# Nanobody design against a bacterial DUF4143 domain

The target is a bacterial DUF4143 domain-containing protein, and the sequence used may be a single domain of it. The site is a largely hydrophobic surface where strands meet a helix, bordered by loops and the N-terminus.

Target sequence: MVSAPEGTHASYWRTSGGAEIDLLLELPVGERWAIEIKRSLAPSPSRDFHKACDDLKPQHRFVVYPGSERFPVRAGAEAIPPVILAAELTALRK

Starting nanobody, 114 residues: DVQLQESGGGLVQAGGSLRLSCAASGSTSSILSMGWWRQAPGKEREFVARILLYVITELADSVKGRFTISIDSAENTLALQMNRLKPEDTAVYYCFADAENRYWGQGTQVTVSS

The predicted pose of the binder on its target:
């Protein structure tokens, strides 16, 4: 069973200017993972996600998409398949 | 493409429990979320529960505290544990998976008798 570390909090986040992060994970060690979700196989972070992350300053910026490979995209974000993201979270449960 | 096969439905007395399963096959590594909707006779389909990115669970208010959703990512099998069942939970339960499109199972009947 894949799951996040115990104590992880998930939320939707929005700046005063209307920029959005689809999913913000706040891990028990204080790390914040900002996640944008795309259905495209050629994902790119939205301008709004980039702006929200500049305000939030998360330790990780992910664009989750239904592909098979992880790769870097603009502004320090990483495109990542859902199963690989889940594996990363599971690895943190220790 | 994703194919979904539900199982675990049946007849149960009020207060009882059932566990629904939904096995996913095909392009399963691309699944962003999986979950359940239900439809009672004469009513619109209603959201029950989902798990997003294998991590985040969401339950409808009417089932919080009674239902638990889980997923085995290695086998891509979604489960819905339904406890303290009420006659109002009687419905056909449909599994769904979101990837590049939304995919649906054929449904499994849950009947809760009083």
């Amino acid at each position: 069973m894949v799951s996040a570390p115990e104590g992880t909090h998930a939320s939707y986040w929005r700046t005063s200017g209307g920029a959005e992060i689809d999913l913000l994970l706040e891990l028990p060690v204080g790390e914040r993972w900002a996640i944008e979700i795309k259905r495209s196989l050629a994902p790119s972070p939205s301008r709004d996600f980039h702006k929200a992350c500049d305000d939030l300053k998360p330790q990780h910026r992910f664009v989750v998409y239904p592909g098979s490979e992880r790769f870097p995209v603009r502004a320090g974000a990483e495109a990542i398949p859902p199963v690989i993201l889940a594996a990363e979270l599971t690895a943190l449960r220790k | 493409d994703v194919q979904l096969q539900e199982s675990g439905g049946g007849l149960v007395q009020a207060g009882g429990s059932l566990r629904l399963s939904c096995a996913a096959s095909g392009s399963t590594s691309s699944i962003l979320s999986m979950g359940w909707w239900r439809q009672a006779p004469g009513k619109e389909r209603e959201f029950v529960a989902r798990i997003l990115l294998y991590v985040i669970t969401e339950l409808a208010d009417s089932v919080k505290g009674r239902f638990t959703i889980s997923i085995d990512s290695a086998e891509n099998t979604l489960a819905l544990q339904m406890n303290r069942l009420k006659p109002e939970d009687t419905a056909v339960y449909y599994c769904f998976a979101d990837a590049e499109n939304r995919y649906w199972g054929q449904g499994t009947q849950v009947t809760v008798s009083s």

All structures and shifts in binding are computed, and none has been checked by measurement. Numbering is sequential along each chain and follows no antibody scheme. Changed residues always belong to the binder. Each trial is compared with the baseline, the best design so far.

## Trial 1

The binder takes isoleucine in place of Thr28, arginine in place of Val55, serine in place of Ala99 and arginine in place of Asn101. Thr28 has no stable contact, and Val55 rests on target Ala4 and Leu89. Ala99 hydrogen-bonds through its backbone to target Arg39, which Asn101 only grazes.

Predicted binding is reduced, and the baseline stays. No reliable pose emerges. A charge in Val55's nonpolar surroundings is one possible cause.

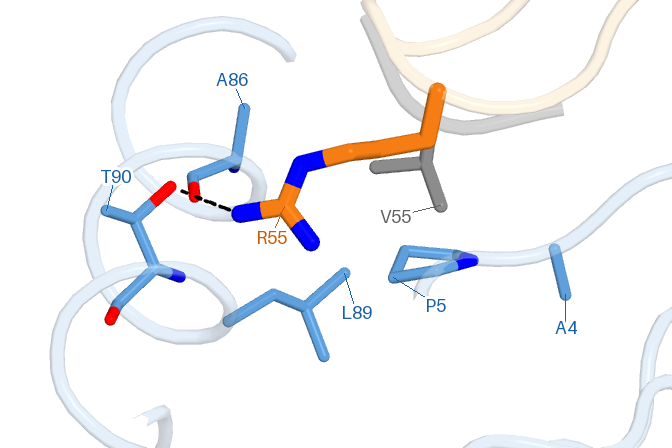
Arginine in place of Val55 near target Ala4 and Leu89, with the old side chain gray, the new one orange and target residues blue. Only one of the repeated predictions is pictured each time, with dashes for its possible hydrogen bonds; only those that persist from model to model count as bonds in the text.

## Trial 2

Two of those changes are tried separately from the rest: serine in place of Ala99 and arginine in place of Asn101, both in CDR3 beside target Arg39.

Predicted binding is essentially unchanged, so neither is kept. Both new residues only brush Arg39, and the hydrogen bonds from binder positions 99 and 30 disappear. The first trial's loss therefore probably involves position 28 or 55.

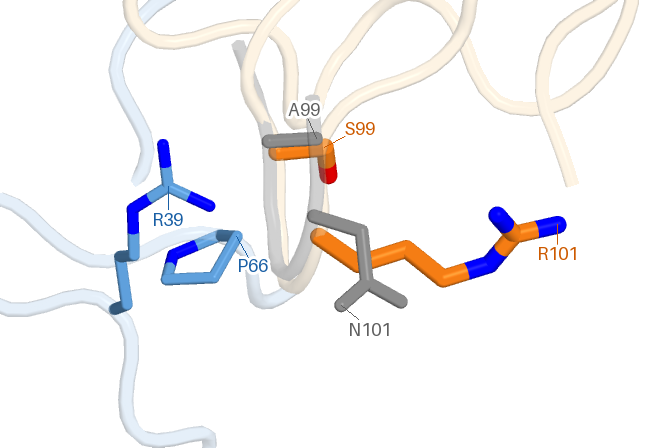
Serine in place of Ala99 and arginine in place of Asn101, with target Arg39 and Pro66.

## Trial 3

CDR2 receives aspartate in place of Tyr54 and threonine in place of Ile56. The tyrosine lies against target Val2, Pro82, Val83 and Ala86, and the isoleucine against Ala10, Leu23 and Leu25.

The calculation disfavors the pair, which is dropped. The variant has no dependable placement, plausibly because both changes put smaller, more polar groups on hydrophobic surface.

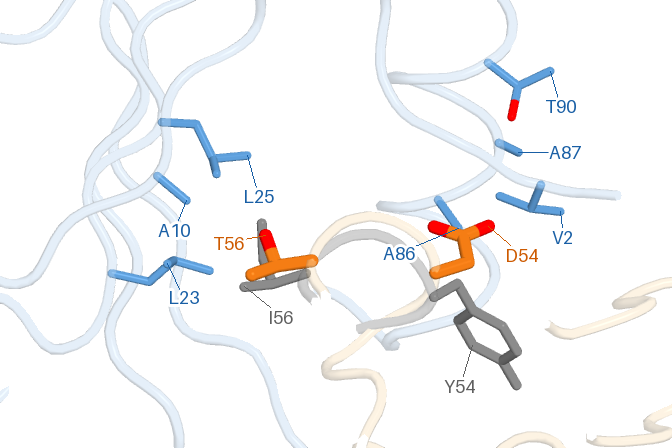
Aspartate in place of Tyr54 and threonine in place of Ile56, overlaid on the earlier pose near target Val2, Ala10, Leu23 and Ala86.

## Trial 4

CDR1 gets glycine in place of Ser30, which touches target Pro66 and hydrogen-bonds to its backbone.

Predicted binding is improved, and Gly30 joins the baseline. It makes only glancing contact with target Pro66, Gly67 and Pro82, while binder Glu100 now reaches target Leu41. Glycine's backbone freedom may let the loop settle in a way that outweighs the lost bond.

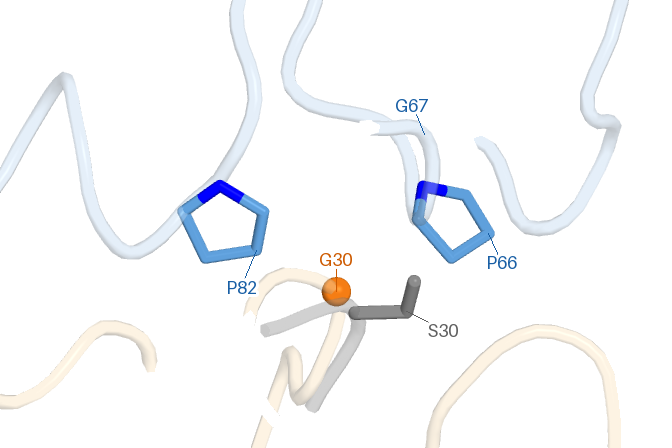
Glycine in place of Ser30, with target Pro66, Gly67 and Pro82.

## Trial 5

This variant has alanine in place of Leu32 and proline in place of Asp98. Leu32 contacts target Ile37, Arg39, Val64, Tyr65 and Pro82, while Asp98 forms a salt bridge with Arg39.

The pair is predicted to weaken binding sharply and is discarded. No convincing pose remains. Losing the hydrophobic bulk, the charge pair or both could account for this.

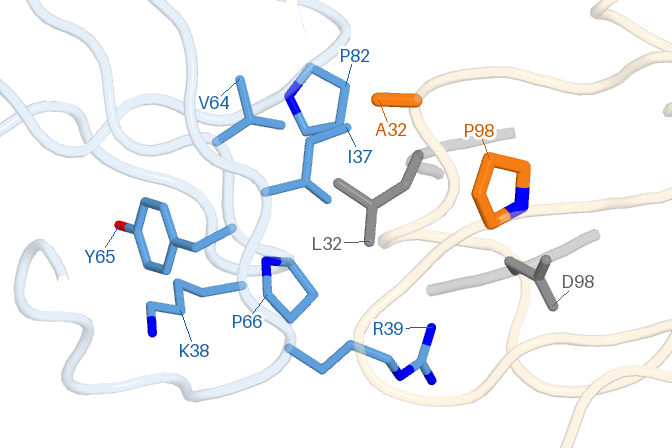
Alanine in place of Leu32 and proline in place of Asp98, with target Ile37, Arg39, Val64 and Pro82.

## Trial 6

The changes are phenylalanine in place of Tyr54, which rests on target Pro82 and Ala86, and glycine in place of Asn101, which skims target Arg39.

Predicted binding is greatly reduced, and the baseline stands. The complex cannot be modelled with confidence. The old contacts do not explain so large a loss, and neither change is isolated.

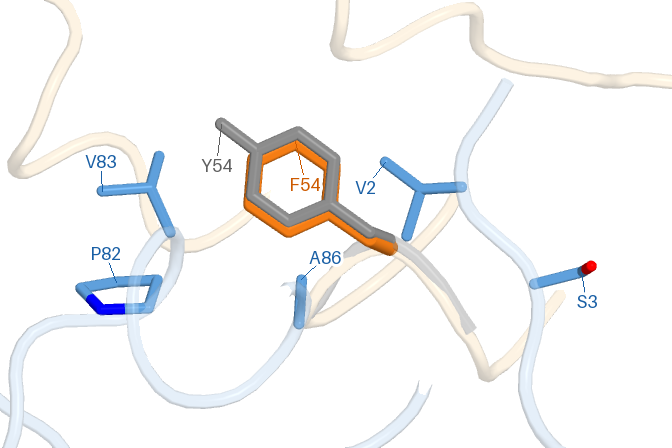
Phenylalanine in place of Tyr54, with target Pro82, Val83 and Ala86.

## Trial 7

Serine returns in place of Gly30, which lightly touches target Pro66, Gly67 and Pro82. With it comes arginine in place of Leu52, a contact for target Ile37.

This combination is expected to hurt and is not kept. Its pose is uncertain, whereas the starting design held one with Ser30. That suggests arginine is a poor partner for nonpolar Ile37.

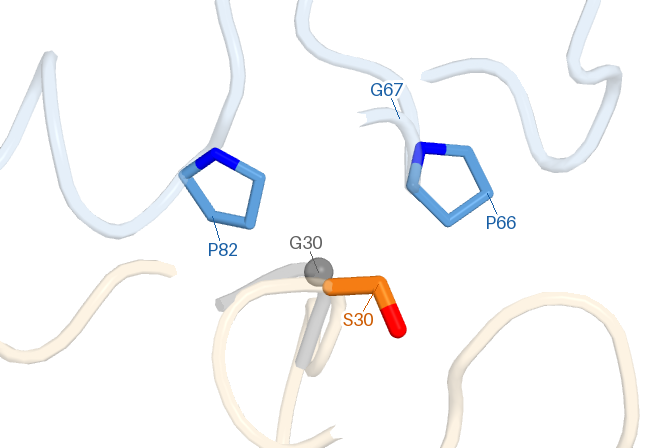
Serine in place of Gly30, with target Pro66, Gly67 and Pro82.

## Trial 8

CDR3 takes valine in place of Asp98, aspartate in place of Glu100, serine in place of Asn101 and leucine in place of Arg102. Asp98 pairs with target Arg39, Glu100 leans on target Leu41, and the other two barely reach Arg39.

The variant is predicted to bind more weakly and is set aside. It finds no trustworthy pose. Removing the salt bridge is a plausible cause, though any of the four changes could contribute.

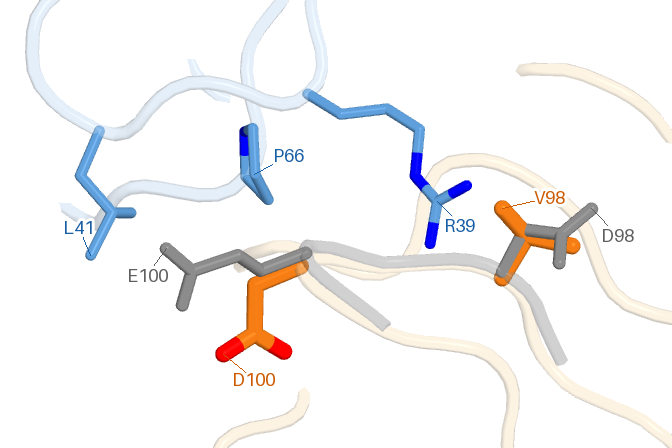
Aspartate in place of Glu100 and valine in place of Asp98, with target Arg39 and Leu41.

## Trial 9

The single change is valine in place of Leu53, which sits on the target's strand residues Ile35, Ile37 and Val64.

Predicted binding stays about level, and the baseline keeps leucine. Valine retains only the Val64 contact, so a shorter hydrophobic side chain appears sufficient.

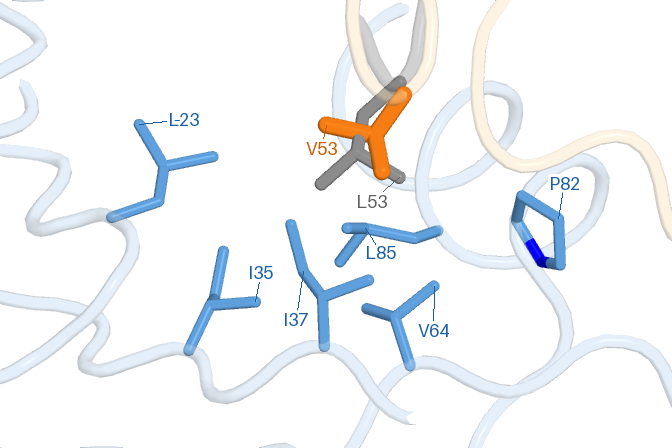
Valine in place of Leu53, with target Ile35, Ile37 and Val64.

## Trial 10

Valine in place of Leu53, on those same strands, is now paired with proline in place of Ile31, which only grazes target Pro82.

The calculation favors the pair, and both are carried forward. Val53 meets target Ile37, Val64 and Leu85, while Pro31 itself still makes little contact. Binder Ser29 gains hydrogen bonds to the backbone of target Pro66 and Gly67, and binder Leu32 trades Pro82 for Pro66. Since valine alone was neutral, proline probably supplies the gain, perhaps by shaping CDR1.

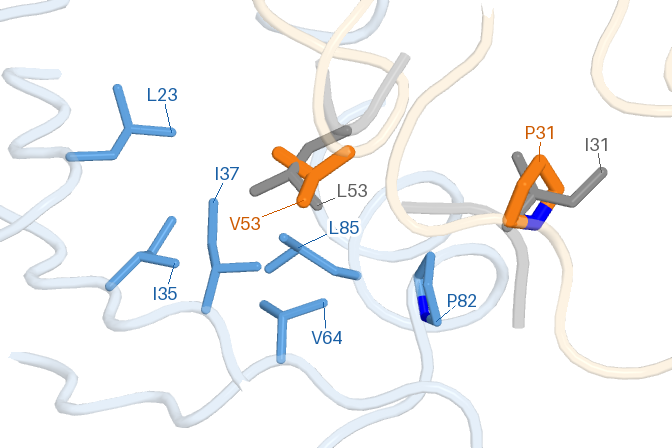
Valine in place of Leu53 and proline in place of Ile31, with target Ile37, Val64, Pro82 and Leu85.

## Trial 11

Serine in place of Ala99 is tried alone. The alanine's backbone hydrogen-bonds to target Arg39.

No clear shift in binding is predicted, and alanine stays. Serine preserves the bond, which needs no particular side chain, although binder Ile56 loses touch with target Ala10.

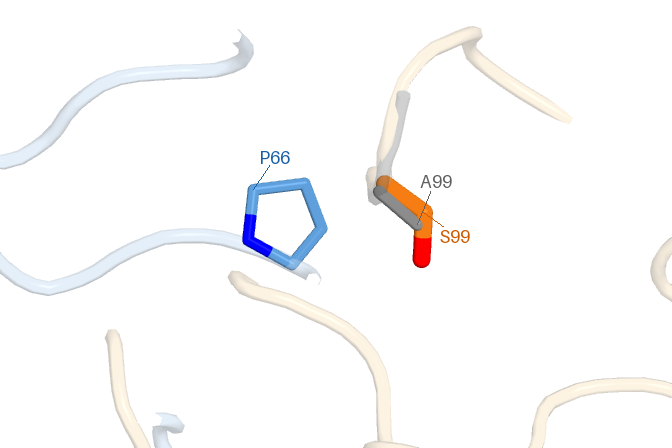
Serine in place of Ala99, with target Pro66.

## Trial 12

The binder receives tryptophan in place of Leu32 and proline in place of Ile56. Leu32 nestles among target Ile37, Arg39, Val64, Tyr65 and Pro66, and Ile56 touches Met1, Ala10 and Leu23.

Predicted binding is severely reduced, so both are dropped. There is no reliable pose to inspect. Tryptophan may be too large, or proline may distort CDR2.

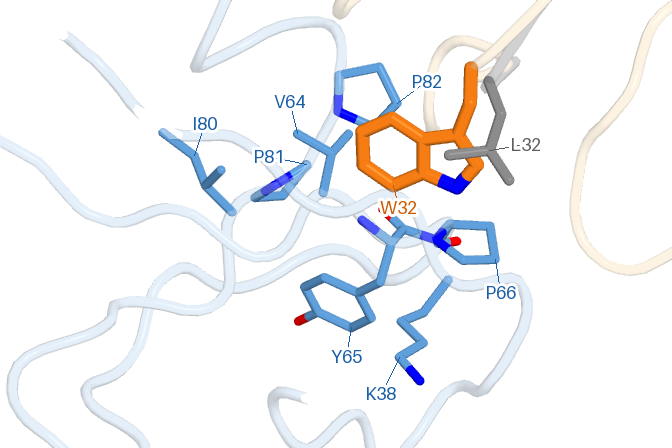
Tryptophan in place of Leu32, overlaid on the earlier pose near target Val64, Tyr65, Pro66 and Pro82.

## Trial 13

Next comes threonine in place of Val53, which contacts target Ile37, Val64 and Leu85.

The change is predicted to weaken binding, and valine is retained. Threonine keeps only the Ile37 contact. The two side chains have nearly the same shape, so the likely cost is a hydroxyl in a hydrophobic pocket.

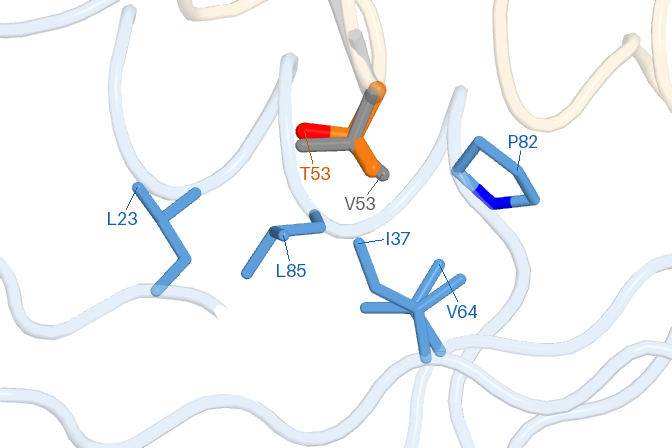
Threonine in place of Val53, with target Ile37, Val64 and Leu85.

## Trial 14

This trial combines valine in place of Leu52, which lies on target Ile37, with serine in place of Ala99, whose backbone bonds to target Arg39.

Predicted binding is effectively unchanged, as is the baseline. Val52 scarcely reaches Ile37, and Ser99 keeps the bond. Position 52 seems to tolerate a smaller nonpolar residue.

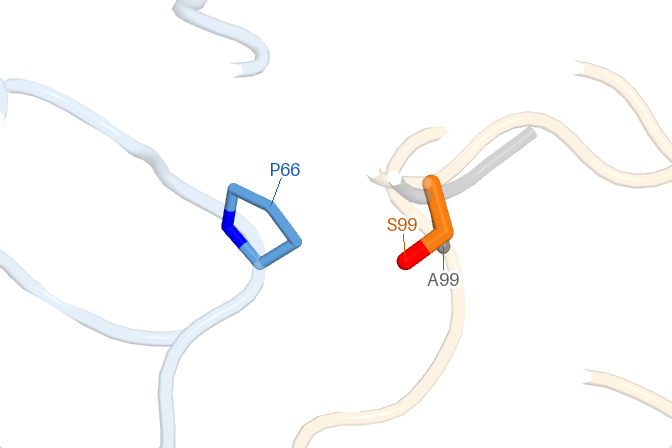
Serine in place of Ala99, with target Pro66.

## Trial 15

The only change is alanine in place of Tyr54, which covers target Pro82, Val83 and Ala86 and hydrogen-bonds through its backbone to Ser3.

The calculation disfavors it, and tyrosine stays. Alanine keeps the Ser3 bond and the Pro82 contact but loses Val83 and Ala86. The tyrosine side chain probably matters for covering this helix.

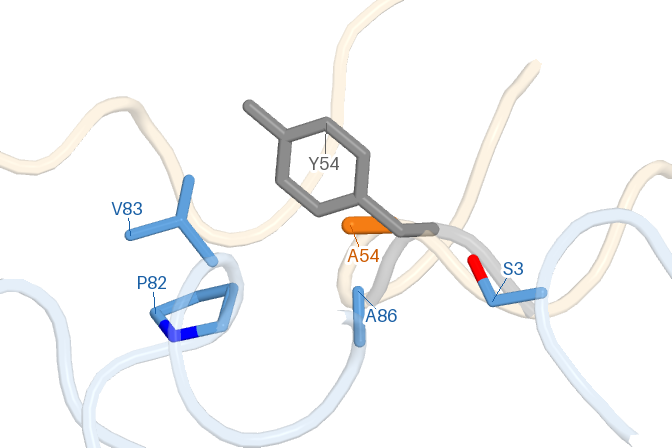
Alanine in place of Tyr54, with target Ser3, Pro82, Val83 and Ala86.

## Trial 16

The variant carries glutamate in place of Tyr54, on that same helix, and serine in place of Asp98, the salt-bridge partner of target Arg39.

It is predicted to bind far more weakly and is discarded. No credible pose is found. A charge against nonpolar surface and a lost ion pair may both contribute.

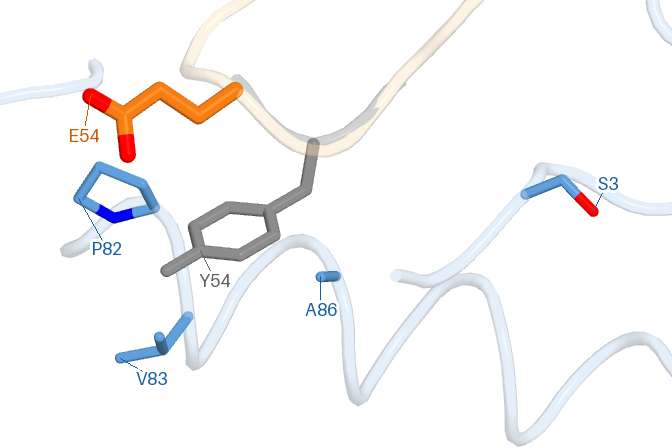
Glutamate in place of Tyr54, with target Ser3, Pro82, Val83 and Ala86.

## Trial 17

Four changes come together: phenylalanine in place of Leu32, arginine in place of Ile51, isoleucine in place of Val53 and leucine in place of Asn101. On the target, Leu32 touches Ile37, Arg39 and Val64 through Pro66, and Ile51 touches Val2. Val53 meets Ile37, Val64 and Leu85, while Asn101 grazes Arg39.

The set is predicted to strengthen binding and becomes the baseline. Phe32 lies against target Ile37, Arg39 and Pro82, and Ile53 against Leu23 and Val64. Arg51 hydrogen-bonds to the backbone of target Val2, and Leu101's backbone bonds to Arg39. Binder Val55 moves from Leu89 onto Val2, Ser3 and Ala86, while it and Tyr54 lose backbone bonds to the target's N-terminus. The new packing and bonds may outweigh those losses, but no single change can be credited.

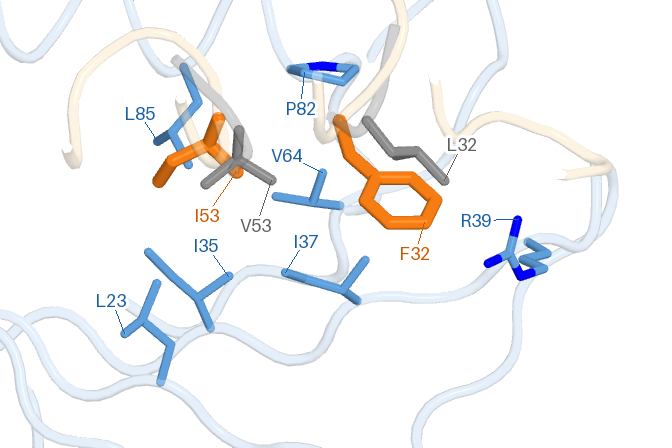
Phenylalanine in place of Leu32 and isoleucine in place of Val53, with target Leu23, Ile37, Arg39, Val64 and Pro82.

## Trial 18

The changes are glycine in place of Ser29 and valine in place of Ile53. Ser29 bonds to the backbone of target Gly67 and touches Ser68, while Ile53 contacts Leu23 and Val64.

Predicted binding is about the same, so neither is adopted. Gly29 forms a backbone-to-backbone bond with target Val83, and Val53 touches Val64 and Leu85. The new contacts appear to offset the old.

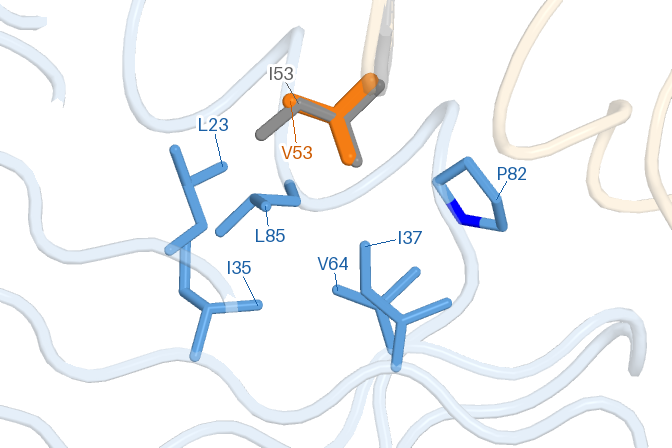
Valine in place of Ile53, with target Leu23, Val64 and Leu85.

## What the target wants

The best design comes from trial 17 and differs from the start by Gly30, Pro31, Phe32, Arg51, Ile53 and Leu101. It is predicted to bind much more tightly than the starting nanobody, with moderate confidence in the modelled interface.

Final sequence: DVQLQESGGGLVQAGGSLRLSCAASGSTSGPFSMGWWRQAPGKEREFVARRLIYVITELADSVKGRFTISIDSAENTLALQMNRLKPEDTAVYYCFADAELRYWGQGTQVTVSS

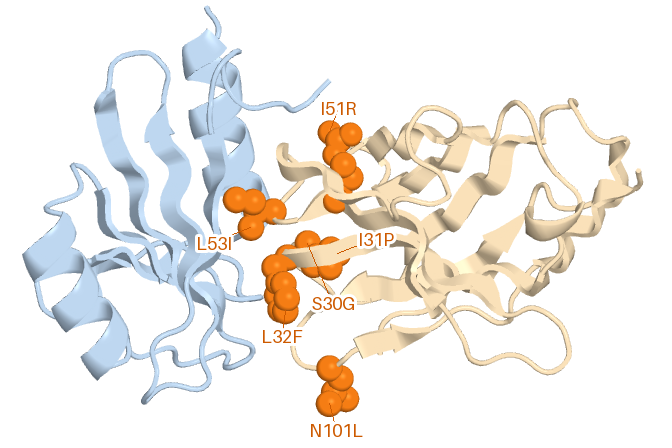
The final complex, with the target pale blue, the binder pale orange and side chains that differ from the start as orange spheres.

The predictions favor a hydrophobic CDR2 spread across the target's strands and helix. Binder position 53 accepts leucine, valine or isoleucine against target Val64, and position 52 accepts leucine or valine near Ile37. Tyrosine is preferred at 54, over target Pro82, Val83 and Ala86. Val55 and Ile56 extend the nonpolar patch, though neither was changed alone.

In CDR1, the calculation favors glycine at 30 and proline at 31, probably for loop shape, with leucine or phenylalanine at 32 against target Ile37. Polar contacts line the rim: binder Ser29 with target Gly67, Arg51 with Val2, and Glu58 with Tyr12. CDR3 holds target Arg39 through Asp98 and the backbones of residues 99 and 101, although binder Arg102 leaves a like charge nearby.

The predictions argue against polar or charged side chains at positions 52 to 56 and against shrinking Tyr54. Variants that lose Asp98, or carry alanine or tryptophan at 32, are also disfavored, though always alongside other changes.